Biochemist: The target is a helix-turn-helix transcriptional regulator from Ktedonobacterales: MIVTKSQLKAHEGGGPVTLRQLRESRLLSQNDLAVAVGVLQTTVSNWERGEQRPQFAQLRKLAEFFKLNPQELQQVIEETMAKKS

The starting design is a 93-residue minibinder: SEEEKEIEELIKELANAKSKKEFIEILEKLYEKLEKASKKIRKKFLKELKKVVKKLPPKTAKKVLKLLEKLEGEDAEQFGWIFLVIMYQLENQ

How does it sit?

Structural biologist: Binder helices 2 and 5 meet a mostly helical patch of the target, around its F56, L59, R60 and P70. The structures and all effects on binding are computed, reflecting a model's judgement of the interface rather than any measurement. Each variant is compared with the incumbent, the best design so far.

Biochemist: Binder E28 packs against target F56 and R60, forming a salt bridge with the arginine. Binder Q78 grazes target Q74 and E78, and binder F83 rests on target F56. Is E28D with Q78N and F83R favourable or unfavourable?

Structural biologist: Predicted to be strongly unfavourable. No reliable pose emerges. A shorter acid may struggle to reach, and arginine puts charge beside an aromatic ring, but the causes cannot be separated.

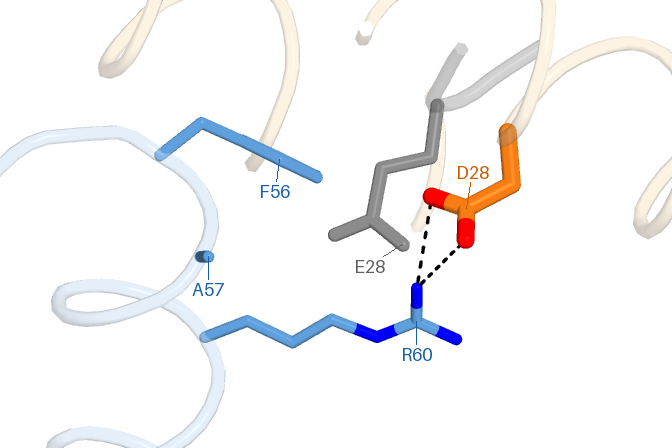
E28D beside target F56, A57 and R60, with the old side chain gray, the new one orange and target residues blue. These views use one predicted model apiece and draw its polar contacts as dashes; the text goes by what most predictions agree on, which may be fewer bonds.

Biochemist: E28R reverses that salt-bridging charge, and E35K changes a helix 2 residue with no steady contact. My colleague expects poorer binding. Is that so?

Structural biologist: Yes, far poorer in the prediction, with no dependable placement. Repulsion from target R60 is plausible, though E35K may contribute.

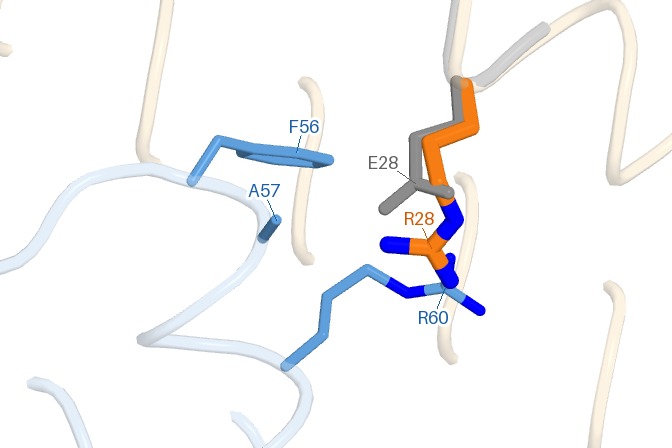
E28R, laid onto the earlier design's pose, with target F56, A57 and R60.

Biochemist: Binder Y31 packs on target F56, binder Y88 on target N69 and P70, and binder E32 has no stable contact. True or false: Y31E, E32K and Y88V together strengthen binding.

Structural biologist: False; predicted binding is much weaker, and the pose is uncertain. Removing aromatic cover from both helices could explain it.

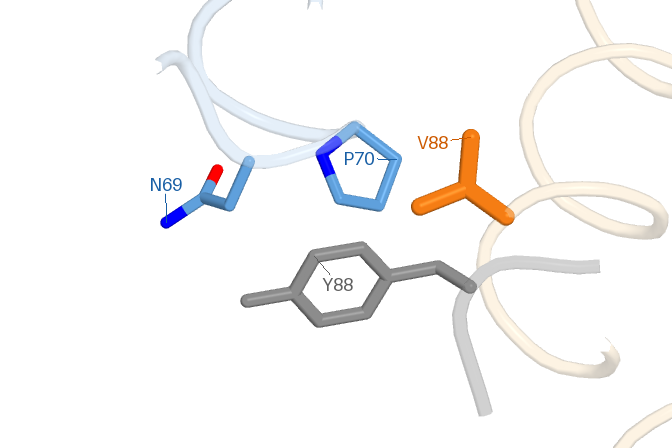
Y88V with target N69 and P70.

Biochemist: Binder E77, in a loop, forms a salt bridge with target R53. Binder W81 lies against target L59, L73, Q74 and I77. Do E77D and W81L help or hurt?

Structural biologist: They are predicted to hurt badly, leaving no trustworthy pose. Leucine probably cannot fill the broad hydrophobic space under tryptophan, although neither mutation appears alone.

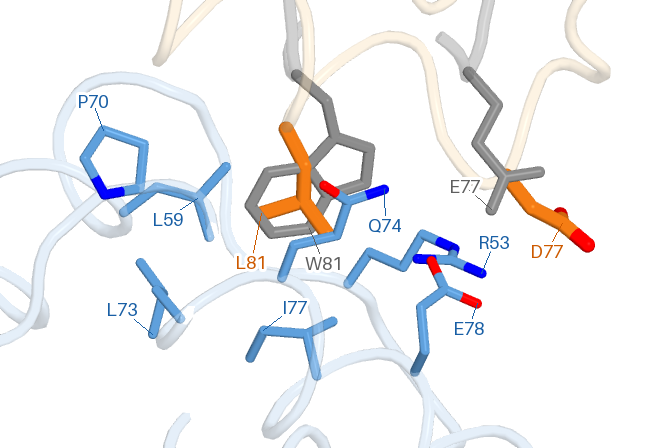
W81L and E77D with target R53, L59, L73, Q74 and I77 among the residues drawn.

Biochemist: Binder L84 contacts target F56, R60 and P70, and binder V85 shares that proline. Does L84Y with V85I bind more poorly?

Structural biologist: Yes, much more poorly, by prediction. The model cannot settle on a pose; perhaps tyrosine is too bulky for this central spot.

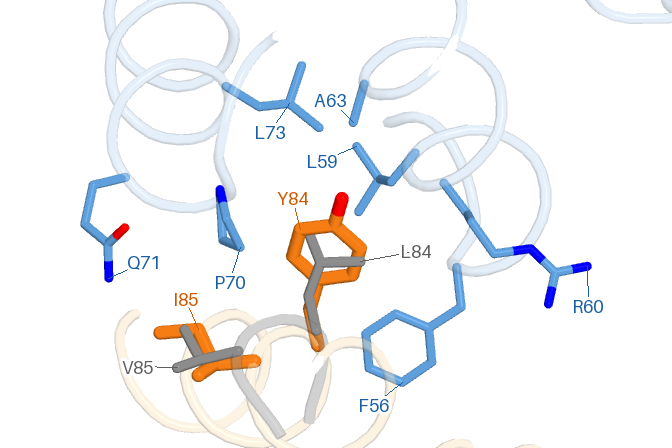
L84Y and V85I near target F56, L59, R60 and P70.

Biochemist: Binder I24 brushes target R60, binder E91 forms a salt bridge with it, and binder F83 lies on target F56. True or false: I24E, F83H and E91R improve binding.

Structural biologist: False; computed binding falls sharply, with no convincing pose. I suspect the arginine facing target R60, but the other mutations cloud that inference.

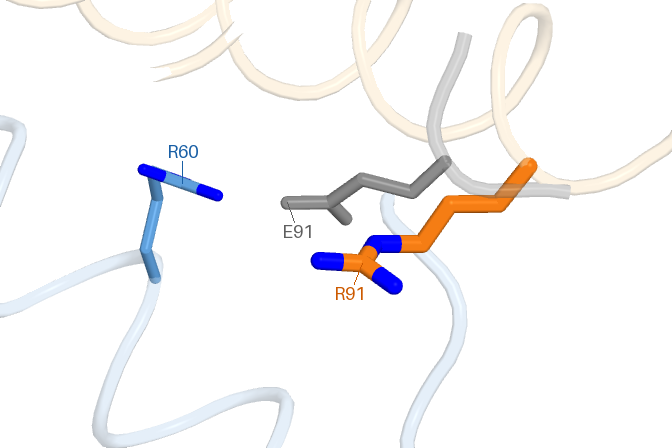
E91R, laid onto the earlier design's pose, with target R60.

Biochemist: E28Y replaces an acid touching target F56 and R60, while Y31A removes a ring lying on that F56. Favourable or unfavourable?

Structural biologist: Neither; the prediction looks neutral, so the starting design stays. Binder Y28 packs against target F56, A57 and R60, and binder A31 still touches the phenylalanine. Binder E25 now pairs with target R60, E32 meets target A57, and E35 hydrogen-bonds to the backbone of target F56. These contacts may offset the losses.

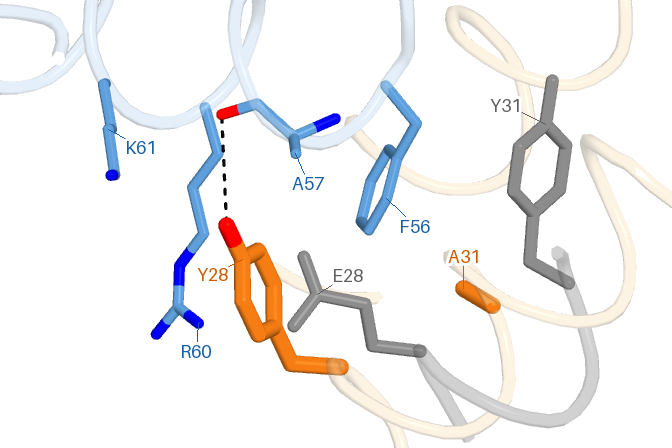
E28Y and Y31A with target F56, A57, R60 and K61.

Biochemist: V85R replaces the valine resting on target P70. Does it bind worse than the incumbent?

Structural biologist: No, it is predicted to bind more strongly and becomes the incumbent. The arginine keeps the proline contact and reaches target Q71. Its long stem probably preserves packing while its tip suits the polar rim.

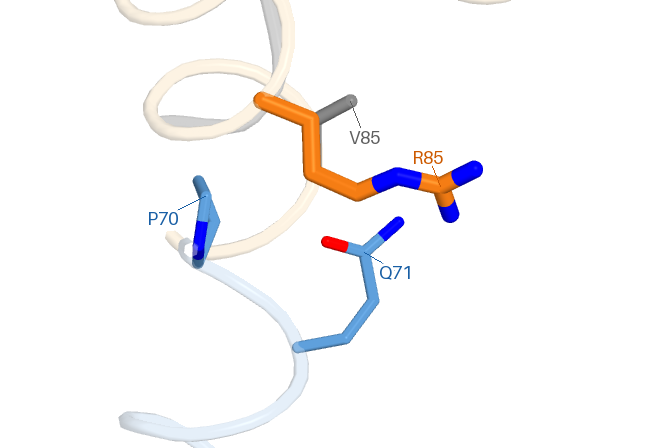
V85R with target P70 and Q71.

Biochemist: Binder Q78 skims target Q74 and E78, binder M87 packs on target F56, and binder E91 pairs with target R60. True or false: Q78E, M87H and E91R strengthen binding.

Structural biologist: False; modelled binding is far weaker. Binder E78 only grazes target Q74, H87 packs on target R60 instead of F56, and R91 has no steady partner. Gains elsewhere, including a hydrogen bond from binder R85 to target Q74, apparently cannot compensate.

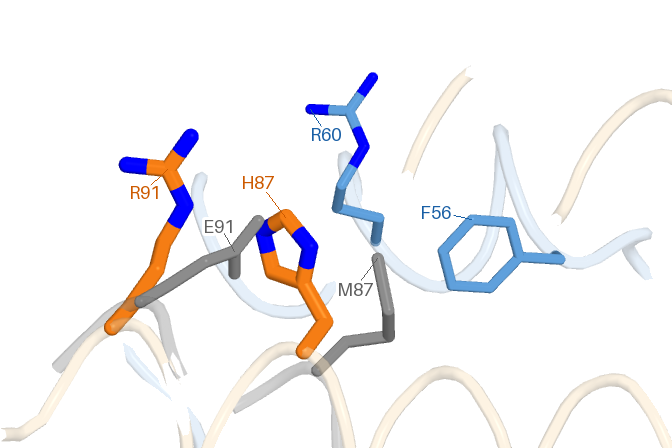
M87H and E91R with target F56 and R60.

Biochemist: What about E91M alone, replacing that same partner of target R60?

Structural biologist: Strongly unfavourable in the prediction. Methionine only brushes target R60 and E64. It has length but no charge, so this isolated mutation suggests that the salt bridge matters.

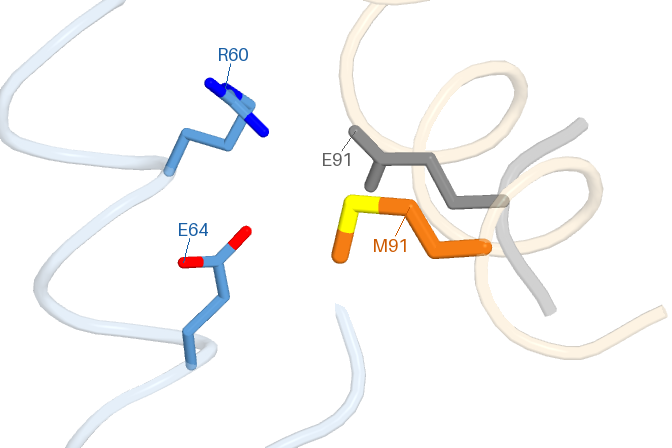
E91M with target R60 and E64.

Biochemist: In the incumbent, binder E77 sits near the like-charged target E78. Binder G80 grazes target F56, and binder F83 packs on it. Do E77V, G80P and F83A weaken binding?

Structural biologist: No, predicted binding improves, and all three are carried forward. Binder V77 lightly touches target R53, P80 packs against target F56 and L59, and A83 still meets F56. Binder E32 gains contact with target A57, and E35 with target Q55 and the F56 backbone. Less repulsion and a snugger fit are plausible, but no single mutation can take the credit.

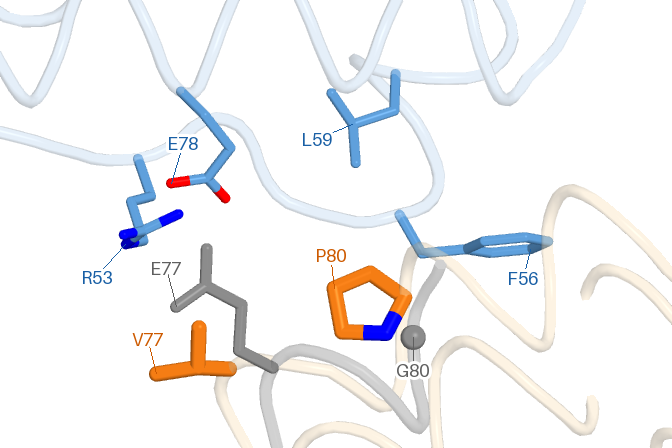
E77V and G80P with target R53, F56, L59 and E78.

Biochemist: Binder E72, in helix 4, makes no steady contact. True or false: E72A strengthens binding.

Structural biologist: False; predicted binding is essentially unchanged, and the incumbent stays. Alanine makes no lasting contact either.

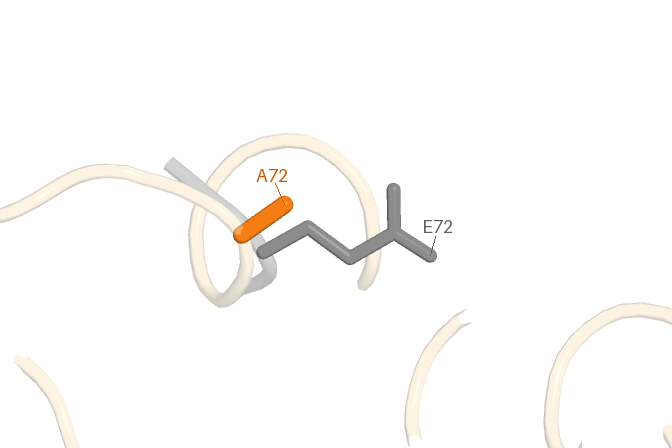
E72A, with no target residue close enough to draw.

Biochemist: Binder E32 touches target A57. Binder E35 packs on target Q55 and F56, hydrogen-bonding to the latter's backbone. Binder L84 contacts target F56, L59, R60 and P70. Are E32P, E35D and L84N favourable together?

Structural biologist: They are predicted to be very unfavourable, with no credible pose. Proline could disrupt helix 2, aspartate shortens the reach, and asparagine puts a polar group in a greasy site. Any could be responsible.

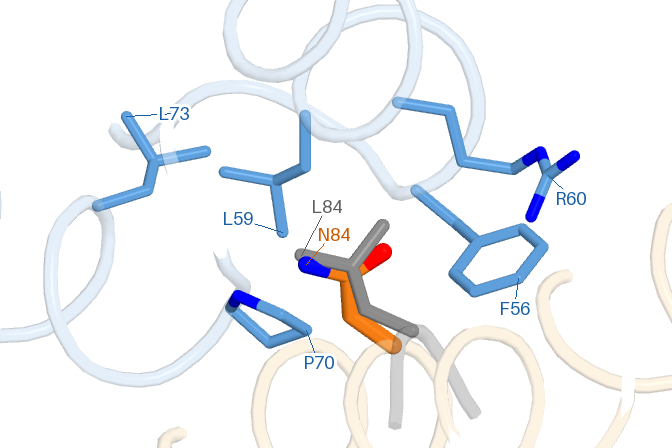
L84N with target F56, L59, R60, P70 and L73.

Biochemist: L84I alters that same leucine, Y88F the ring on target N69 and P70, and E91Q the partner of target R60. Is binding poorer?

Structural biologist: Yes, far poorer as modelled. Binder F88 keeps its contacts, but I84 loses target R60 and Q91 merely grazes it. Binder E28 gains packing there, while R85 loses a hydrogen bond to target Q74. The missing charge fits the E91M result, though isoleucine's shape may also matter.

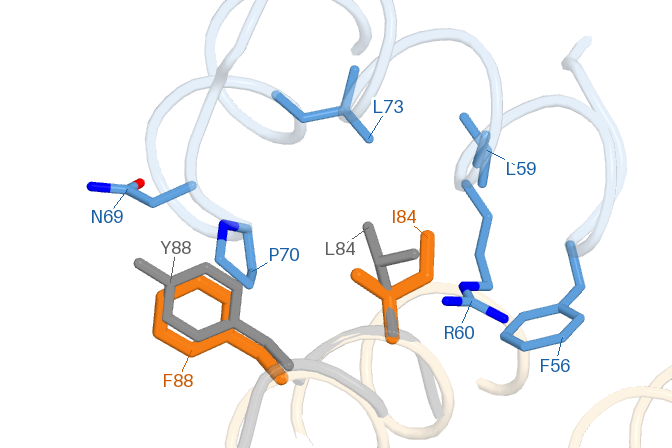
L84I and Y88F near target F56, L59, R60, N69 and P70.

Biochemist: Binder E28 forms a salt bridge with target R60, and binder Y31 packs on target F56. True or false: E28S with Y31F strengthens binding.

Structural biologist: True, predicted binding improves, giving a new incumbent. Serine hydrogen-bonds to target R60 and phenylalanine keeps the ring contact, although binder R85 loses its bond to target Q74. The acid at 28 seems dispensable, but the contacts do not explain the gain.

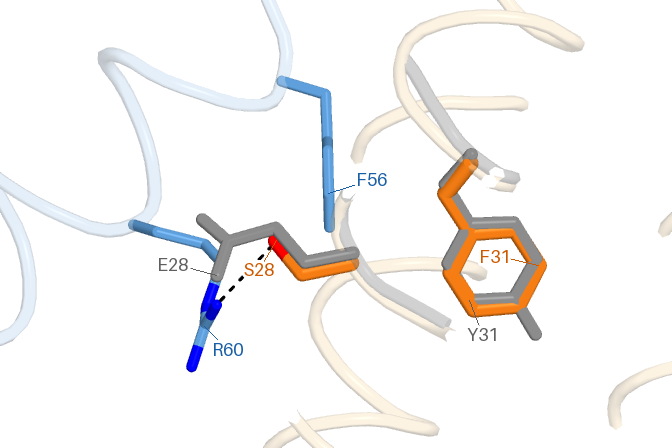
E28S and Y31F with target F56 and R60.

Biochemist: Binder L46, in helix 3, and G73, in helix 4, lack steady contacts. Do L46I and G73K help or hurt?

Structural biologist: Neither, by prediction, so they are not kept. Neither replacement engages the target.

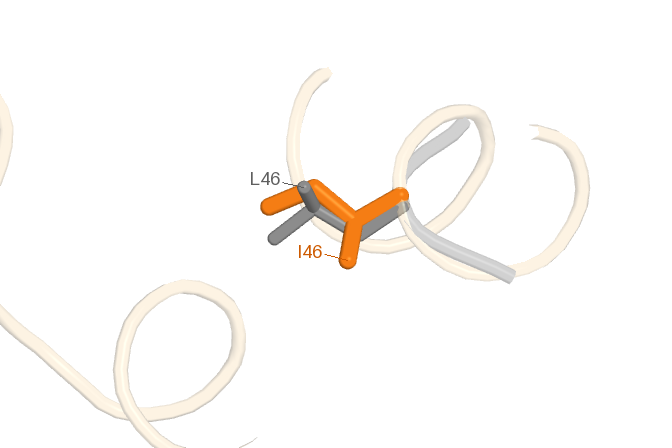
L46I, with no target residue close enough to draw.

Biochemist: Binder S19 is a loop residue without a stable contact. Does S19N bind more poorly?

Structural biologist: No, computed binding is comparable, and the incumbent stays. Asparagine also finds no steady partner.

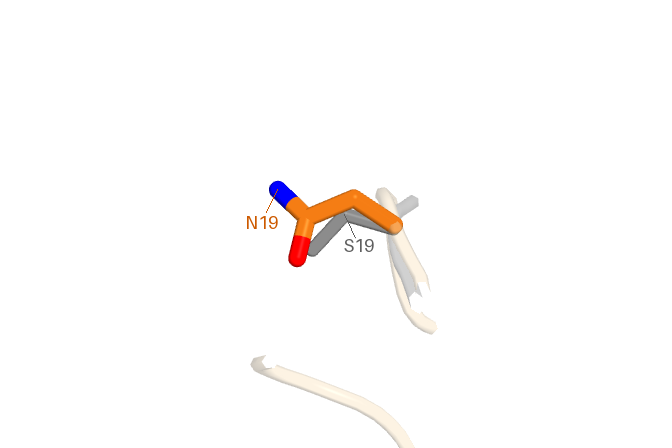
S19N, with no target residue close enough to draw.

Biochemist: Which design is best overall?

Structural biologist: The one carrying E28S, Y31F, E77V, G80P, F83A and V85R. Its modelled interface is confident, and it is predicted to bind far better than the start: SEEEKEIEELIKELANAKSKKEFIEILSKLFEKLEKASKKIRKKFLKELKKVVKKLPPKTAKKVLKLLEKLEGEDAVQFPWIALRIMYQLENQ

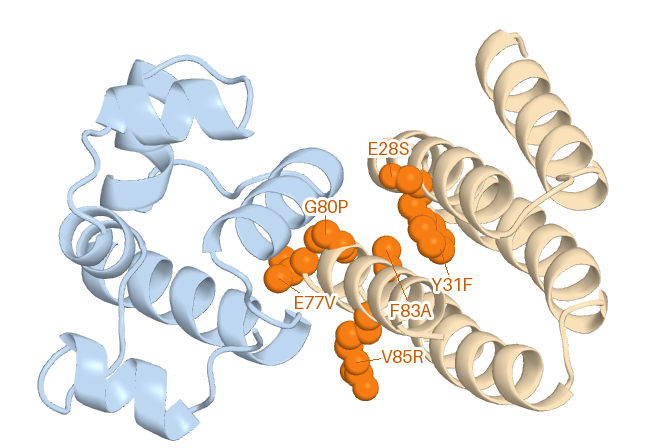
The final complex, target pale blue and binder pale orange, with side chains that differ from the start as orange spheres.

Biochemist: So what does this target want?

Structural biologist: The predictions favour nonpolar cover for target F56 and its neighbours, supplied by binder F31, P80, A83, L84 and M87. They favour keeping binder W81 against target L59, L73 and I77, and binder Y88 on target P70, though these positions change only in combinations.

The clearest evidence supports an acid at binder 91, facing target R60, and arginine over valine at binder 85. Binder 28 can be a neutral hydrogen-bonding residue, while binder E35 holds the backbone of target F56.

The predictions argue against removing the charge at binder 91. More tentatively, they disfavour positive charge facing target R60, polar residues at binder 83, and replacing binder L84. The mutations confined to positions away from the interface make little predicted difference.